# Mutating a minibinder against a PPC domain-containing protein

The target is a PPC domain-containing protein from Alphaproteobacteria.

Target sequence: MRYKLLEDIGGRRKFVLALDAGENAIESITAFAQDHDLGATSLTGIGAFAQASLGYFNPATKEFRQNDITDQTEVLSMIGNIAVEADGKHKLHVHVVLGCIDATTRGGHLIEASVRPTLEIVLEESPAHLARGVDAKSGLVLLQP

Starting binder: MKFDGVVTLDELDEAFKAHAISPEAFEDLSLEQLERLFRMMTAFDFPPEYIEAVEEAIERKRRRQ

Co-folded model of the target and the binder:
Amino acid sequence: MRYKLLEDIGGRRKFVLALDAGENAIESITAFAQDHDLGATSLTGIGAFAQASLGYFNPATKEFRQNDITDQTEVLSMIGNIAVEADGKHKLHVHVVLGCIDATTRGGHLIEASVRPTLEIVLEESPAHLARGVDAKSGLVLLQP
Amino acid sequence: MKFDGVVTLDELDEAFKAHAISPEAFEDLSLEQLERLFRMMTAFDFPPEYIEAVEEAIERKRRRQ
């Protein structure tokens, strides 16, 4: 991974990250967020994955479904946030839309992906603290503004 | 329990009723299945004790290889 600090205004930072082939997107960005203490942060990205695992939560059945994509994809959309959990850990919540070789798309909650040949990420801090906590209605860990 | 890429919190709760919140609830899963489950549970922020039980199950499988 390579990165550059683009702005630091009033303690709010903006970074650009470039992940290299073979890096795990979730692990690498999480480690970066922990190393730089990035809490209330928005994430956007474009690039490509060699493979990915996507999640889907069905509210009607309460099922969490994992769909594995073993083929090369284009990252058409990558949007998410970073927040600090109650235990002090930095946590990513990221959704993607991936372009397949046949021009169809697959999308979902990004569980993991390996980068090939690159992933370009912009991280932008918010001045307000974001927290995640257990939502009583769903039982999921959600943002707690 | 099984993990074929789909799980519910109710299924995990039922498995844990039989074995407490412990790695024994997952002894029928392969190392690959456990690692997939761990990543999904982490990505969706499952209860920490659930994630820890799966993580210990992974460690036990690795020691037996």

Every structure here is a computed model of target and binder together, so the outcomes are predictions rather than measurements.

## D to S at position 45

Q: In the starting design, our first template, binder loop residue D45 forms a salt bridge with target K91, touches V141 and sits near the like-charged E85. What does serine do here?

A: The variant scores level with the template and is not kept. S45 hydrogen-bonds to target E85, but the salt bridge disappears, as does binder T42's backbone bond to K91. Relief from repulsion may offset those losses.

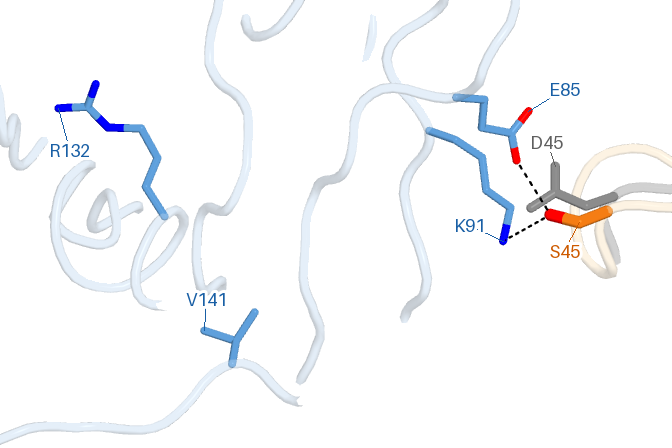
D (gray) to S (orange) at position 45, with target E85, K91, R132 and V141 in blue. Dashes in these pictures mark polar contacts in a single prediction; the text follows the consensus of the predictions, so the two can differ.

## R to V at position 36

Q: R36, on the binder's second helix, makes a salt bridge with target D68. How does valine compare?

A: It is expected to reduce affinity, so arginine stays. V36 only grazes target Q66, and the likely cost is the lost charge pairing, which a short, neutral side chain cannot supply.

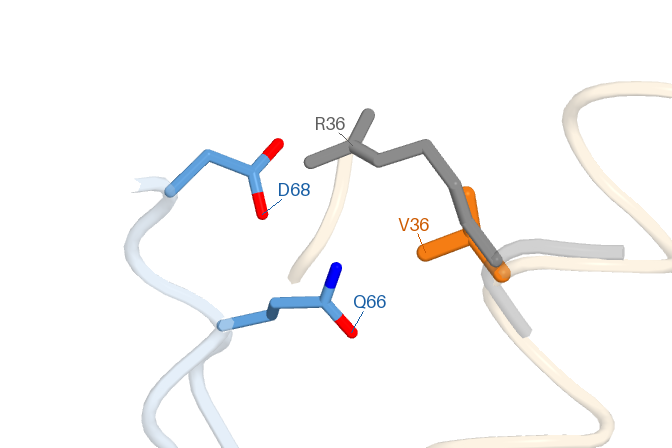
R to V at position 36, with target Q66 and D68.

## F to L at position 44

Q: Binder F44, on the same helix, nestles against target G55, Y56, F64 and H109. What happens with leucine?

A: The variant scores far below the template and is dropped. It has no reliable placement on the target, so its contacts are unknown. Leucine is also hydrophobic, which suggests that the ring's size and flat shape matter.

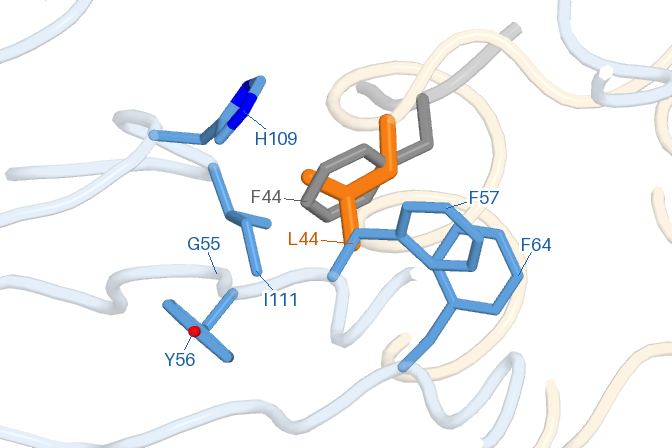
F to L at position 44, with target G55, Y56, F64 and H109.

## F to I at position 44

Q: How does isoleucine fare in place of binder F44, against target G55, Y56, F64 and H109?

A: It is predicted to be severely damaging, with no convincing bound arrangement, and F44 stays. Isoleucine branches closer to the backbone than leucine, but presumably suffers from the same lack of a broad aromatic face.

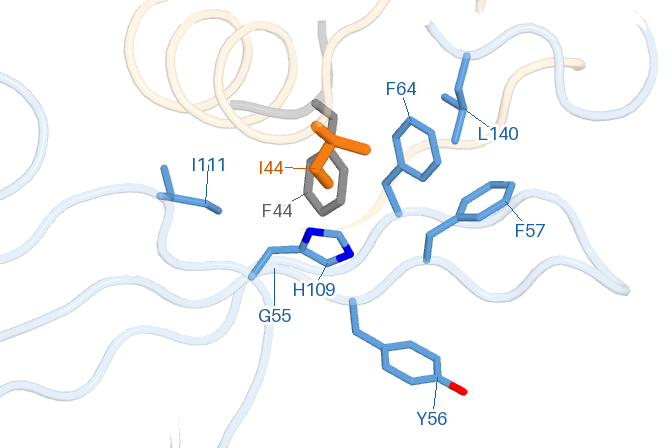
F to I at position 44, with target G55, Y56, F64 and H109.

## V to E at position 7, F to P at 44, D to S at 45

Q: Binder V7 makes a backbone hydrogen bond with target F64, F44 lies against that same residue, and D45 pairs with target K91. What if they become glutamate, proline and serine?

A: Predicted affinity falls sharply, the complex becomes uncertain, and the template stands. Proline is a plausible suspect, since it removes the aromatic ring and can disrupt a helix, but this variant does not isolate it.

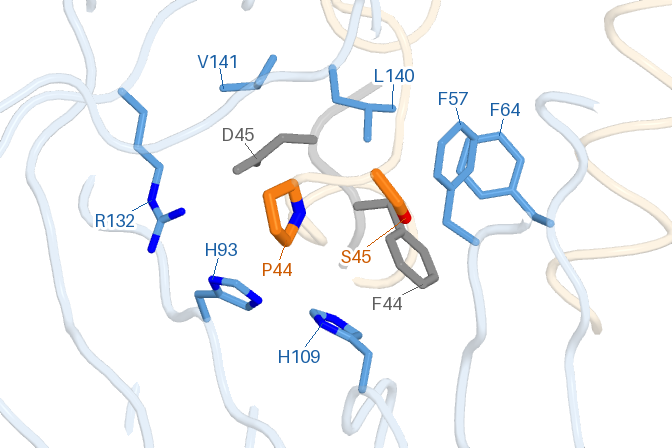
F to P at position 44 and D to S at 45, with target F64, H109 and V141.

## F to I at position 46

Q: F46, in the loop after the binder's second helix, leans on target F64. What is the effect of isoleucine?

A: This variant scores below the template and is set aside. Where it sits on the target is unclear, but target F64 may prefer another aromatic ring as its neighbor here.

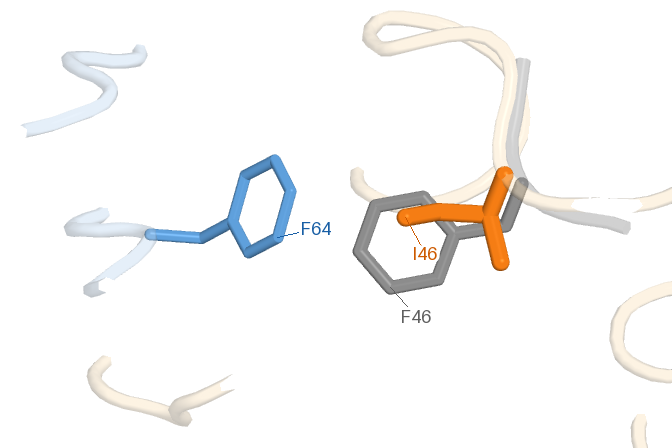
F to I at position 46, with target F64.

## G to S at position 5, T to S at 42, A to G at 43

Q: Binder G5, T42 and A43 make backbone hydrogen bonds to target Q66, K91 and H109 respectively, and A43 also touches I111. How do serine, serine and glycine perform?

A: Together they are predicted to be highly damaging, and none is kept. No dependable complex emerges. Side chains influence backbone shape, so replacing a loop glycine or putting one in a helix could disturb these bonds, though the individual effects cannot be separated.

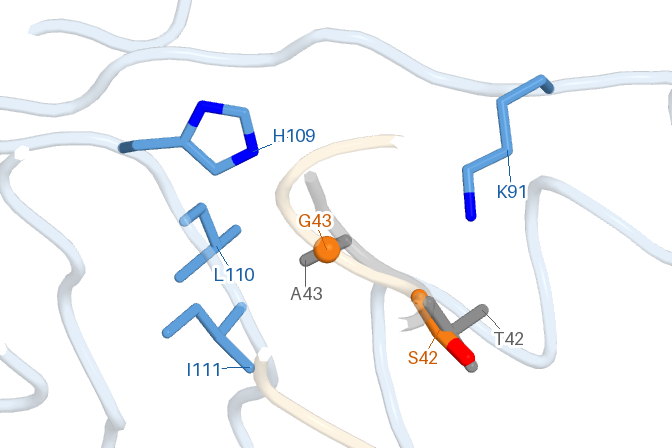
A to G at position 43 and T to S at 42, with target K91, H109 and I111.

## V to Y at position 6, T to K at 8, M to T at 40

Q: Binder V6 rests on target E63 and R65, T8 on K62 and E63, and M40 on F64 and I111. What follows from tyrosine, lysine and threonine in their places?

A: The combination scores far below the template, lacks a clear binding geometry and is discarded. Threonine might leave a hydrophobic gap, or lysine might repel target K62, but no single mutation can be blamed.

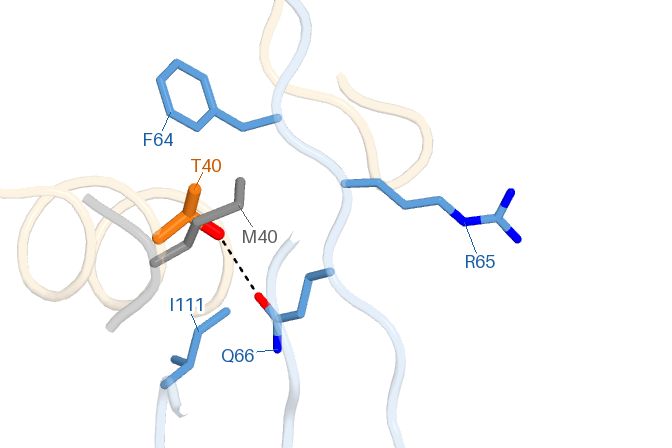
M to T at position 40, with target F64, Q66 and I111.

## D to G at position 45

Q: Binder D45 sits among target E85, K91 and V141. What if glycine removes its side chain altogether?

A: The mutation is predicted to be tolerated, without a gain, so the template is unchanged. G45 makes a backbone-to-backbone hydrogen bond with target V141, while binder F46 and P48 pick up contacts with target L140 and V141 respectively. These additions, and less repulsion from E85, may balance the missing salt bridge.

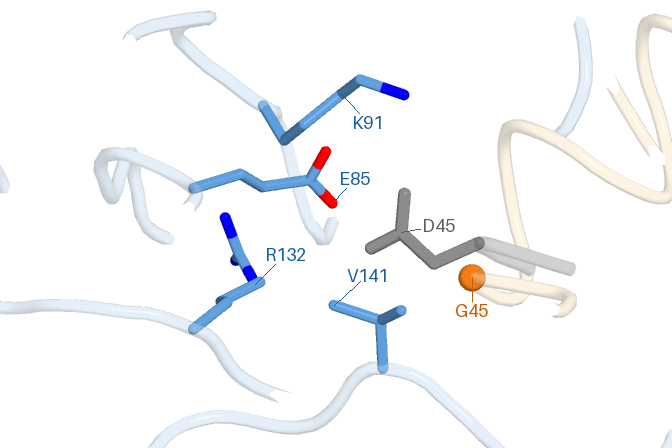
D to G at position 45, with target E85, K91 and V141.

## M to L at position 40

Q: From the binder's second helix, M40 reaches target F64 and I111. How does leucine compare?

A: It is expected to enhance affinity, and this variant becomes the template. L40 keeps both contacts and adds one with target Q66. Leucine is similar in size to methionine but less flexible, so it may fill this hydrophobic spot while giving up less freedom on binding.

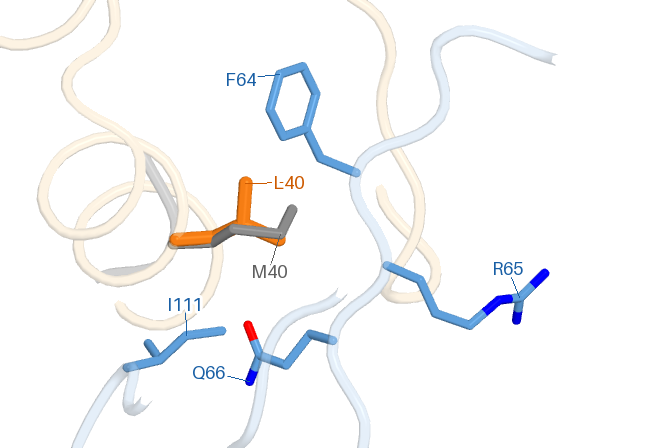
M to L at position 40, with target F64, Q66 and I111.

## F to R at position 44

Q: Binder F44 still meets target G55, Y56, F64 and H109. What does arginine do there?

A: A large loss of affinity is predicted, with no trustworthy docking arrangement, and the mutation is rejected. Arginine has a flat tip, but burying its charge against this largely aromatic patch is probably costly.

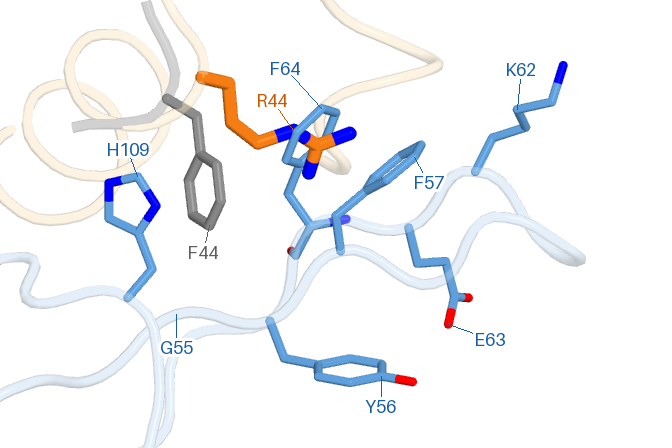
F to R at position 44, laid onto the template's pose, with target G55, Y56, F64 and H109.

## T to V at position 42

Q: T42, on the binder's second helix, hydrogen-bonds to target K91 through its backbone. What changes with valine?

A: The variant scores about the same as the template, which keeps T42. Valine has a similar shape and makes the same backbone bond, so threonine's hydroxyl appears to contribute little.

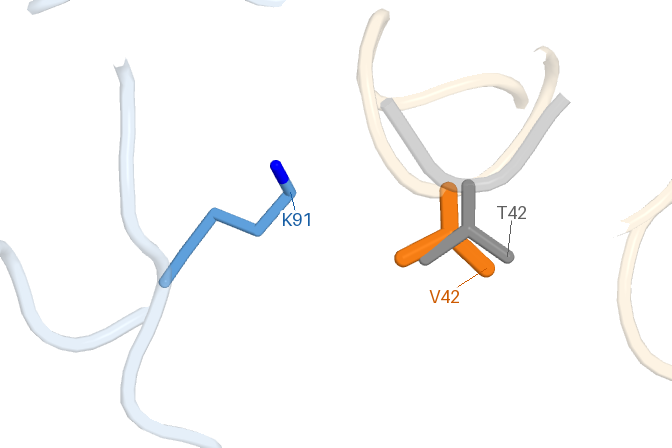
T to V at position 42, with target K91.

## F to L at position 44, alongside L40

Q: With L40 now in the binder, what happens when leucine replaces F44 against target G55, Y56, F64 and H109?

A: Once again it is predicted to be severely damaging, leaving the binder's position unresolved, and F44 remains. The improvement at position 40 apparently cannot make up for losing the ring one helical turn away.

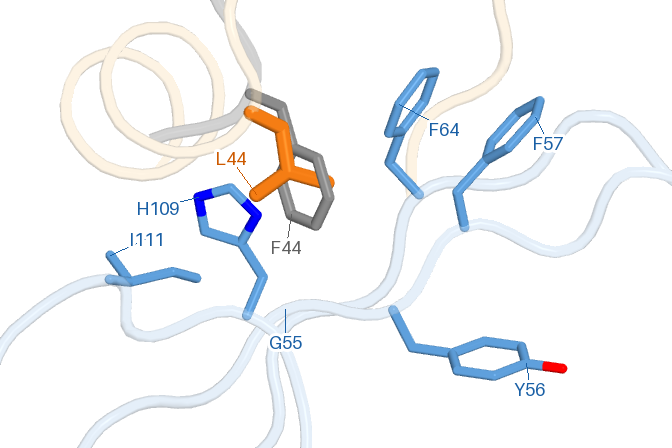
F to L at position 44, with target G55, Y56, F64 and H109.

## L to A at position 40

Q: Binder L40 touches target F64, Q66 and I111. How does alanine fare?

A: It scores far below the template, with no well-defined complex, so leucine is retained. A lone methyl group probably cannot fill the space that leucine or methionine occupies.

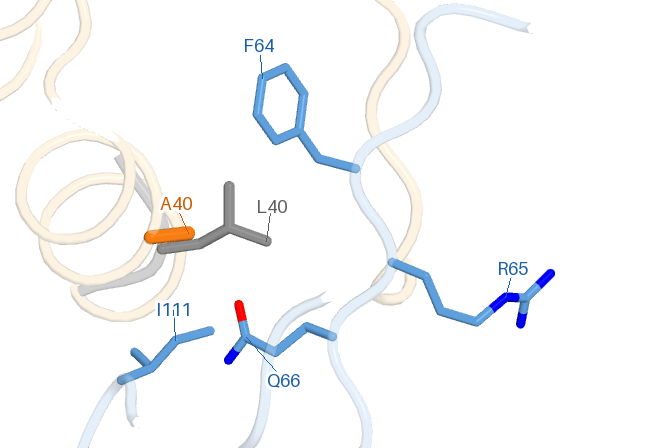
L to A at position 40, with target F64, Q66 and I111.

## R to K at position 36, F to Y at 44, D to S at 45

Q: Binder R36 and D45 form salt bridges with target D68 and K91, while F44 contacts G55, Y56, F64 and H109. What do lysine at 36, tyrosine at 44 and serine at 45 do together?

A: The set is predicted to be tolerated but no better, and is not carried forward. K36 keeps the bridge to target D68. Y44 rests on target G55, F64 and H109 and hydrogen-bonds to the backbone of Y56. S45 hydrogen-bonds to target E85 and K91 and touches V141.

Preserving the positive charge and the aromatic ring likely explains the tolerance, although individual gains and losses could be canceling out.

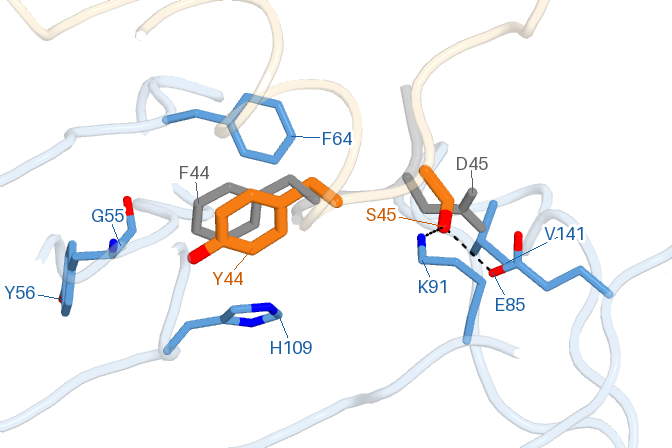
F to Y at position 44 and D to S at 45, with target Y56, F64, E85, K91 and H109.

## F to Y at position 3

Q: F3, in the binder's N-terminal loop, only brushes target Q66. What is the effect of tyrosine?

A: The mutation is predicted to be advantageous and joins L40 in the template. Y3 hydrogen-bonds to target Q66, and binder R36 now rests against Q66 too. The added hydroxyl probably gives this polar glutamine a partner that phenylalanine could not offer.

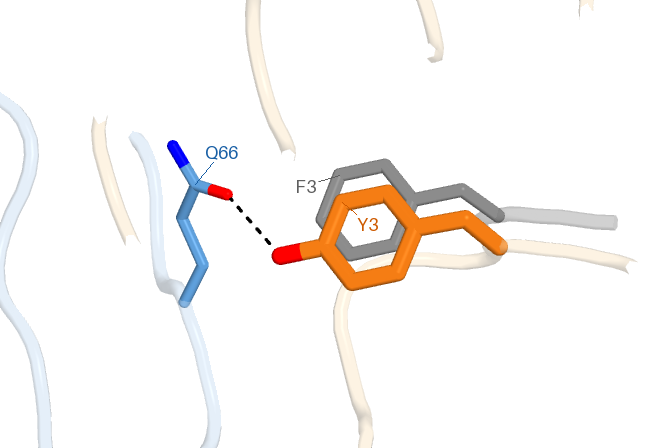
F to Y at position 3, with target Q66.

## V to Y at position 7

Q: Further along that binder loop, V7 pairs its backbone with that of target F64. What does tyrosine do here?

A: It is expected to reduce affinity greatly, so V7 stays. Y7 keeps the backbone bond and even adds packing against target F64, so the contacts do not explain the loss.

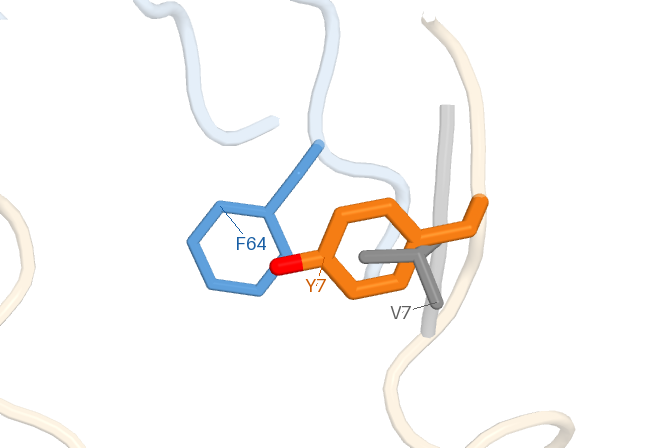
V to Y at position 7, with target F64.

## A to G at position 20, Q to E at 33, R to Q at 64

Q: Binder A20 lies in a loop, Q33 in the second helix and R64 in the third, none in consistent contact with the target. What happens with glycine, glutamate and glutamine?

A: The variant scores above the template and replaces it. The new residues make no lasting target contacts either, so the interface offers no explanation. A more negative net charge or an effect on the fold could contribute, but no one mutation can take the credit.

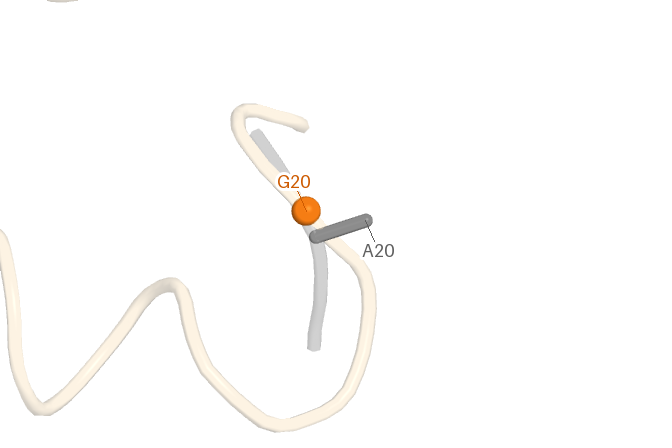
A to G at position 20, with no target residue near enough to draw.

## The resulting design

This last template is the best design overall and scores far above the start. It carries F to Y at position 3, A to G at 20, Q to E at 33, M to L at 40 and R to Q at 64.

Final binder: MKYDGVVTLDELDEAFKAHGISPEAFEDLSLEELERLFRLMTAFDFPPEYIEAVEEAIERKRRQQ

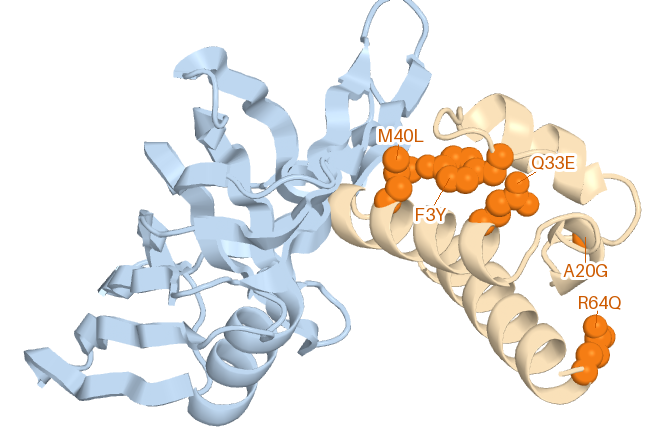
The final complex, with the target in pale blue, the binder in pale orange and side chains that differ from the start as orange spheres.

## What this target wants from a binder

The predictions favor a hydrophobic cluster around target F64 and I111, supplied by binder positions 40, 44 and 46. Position 44 needs an aromatic ring: phenylalanine, or tyrosine, which is tolerated in combination. Position 40 does better with leucine than methionine, and position 46 prefers phenylalanine to isoleucine.

Around that cluster, the models favor a positive side chain at binder position 36 for target D68, and tyrosine at position 3 to hydrogen-bond with target Q66. Binder G5 and V7 pair through their backbones with the target strand bearing F64 and Q66, while binder T42 and A43 make backbone bonds to target K91 and H109. There is some freedom at position 42, which accepts valine, and at 45, which accepts serine or glycine.

The predictions argue against leucine, isoleucine or arginine at binder position 44, alanine at 40, valine at 36 and tyrosine at 7. They also suggest caution at positions 5, 6, 8 and 43, although the evidence there comes only from combined mutations.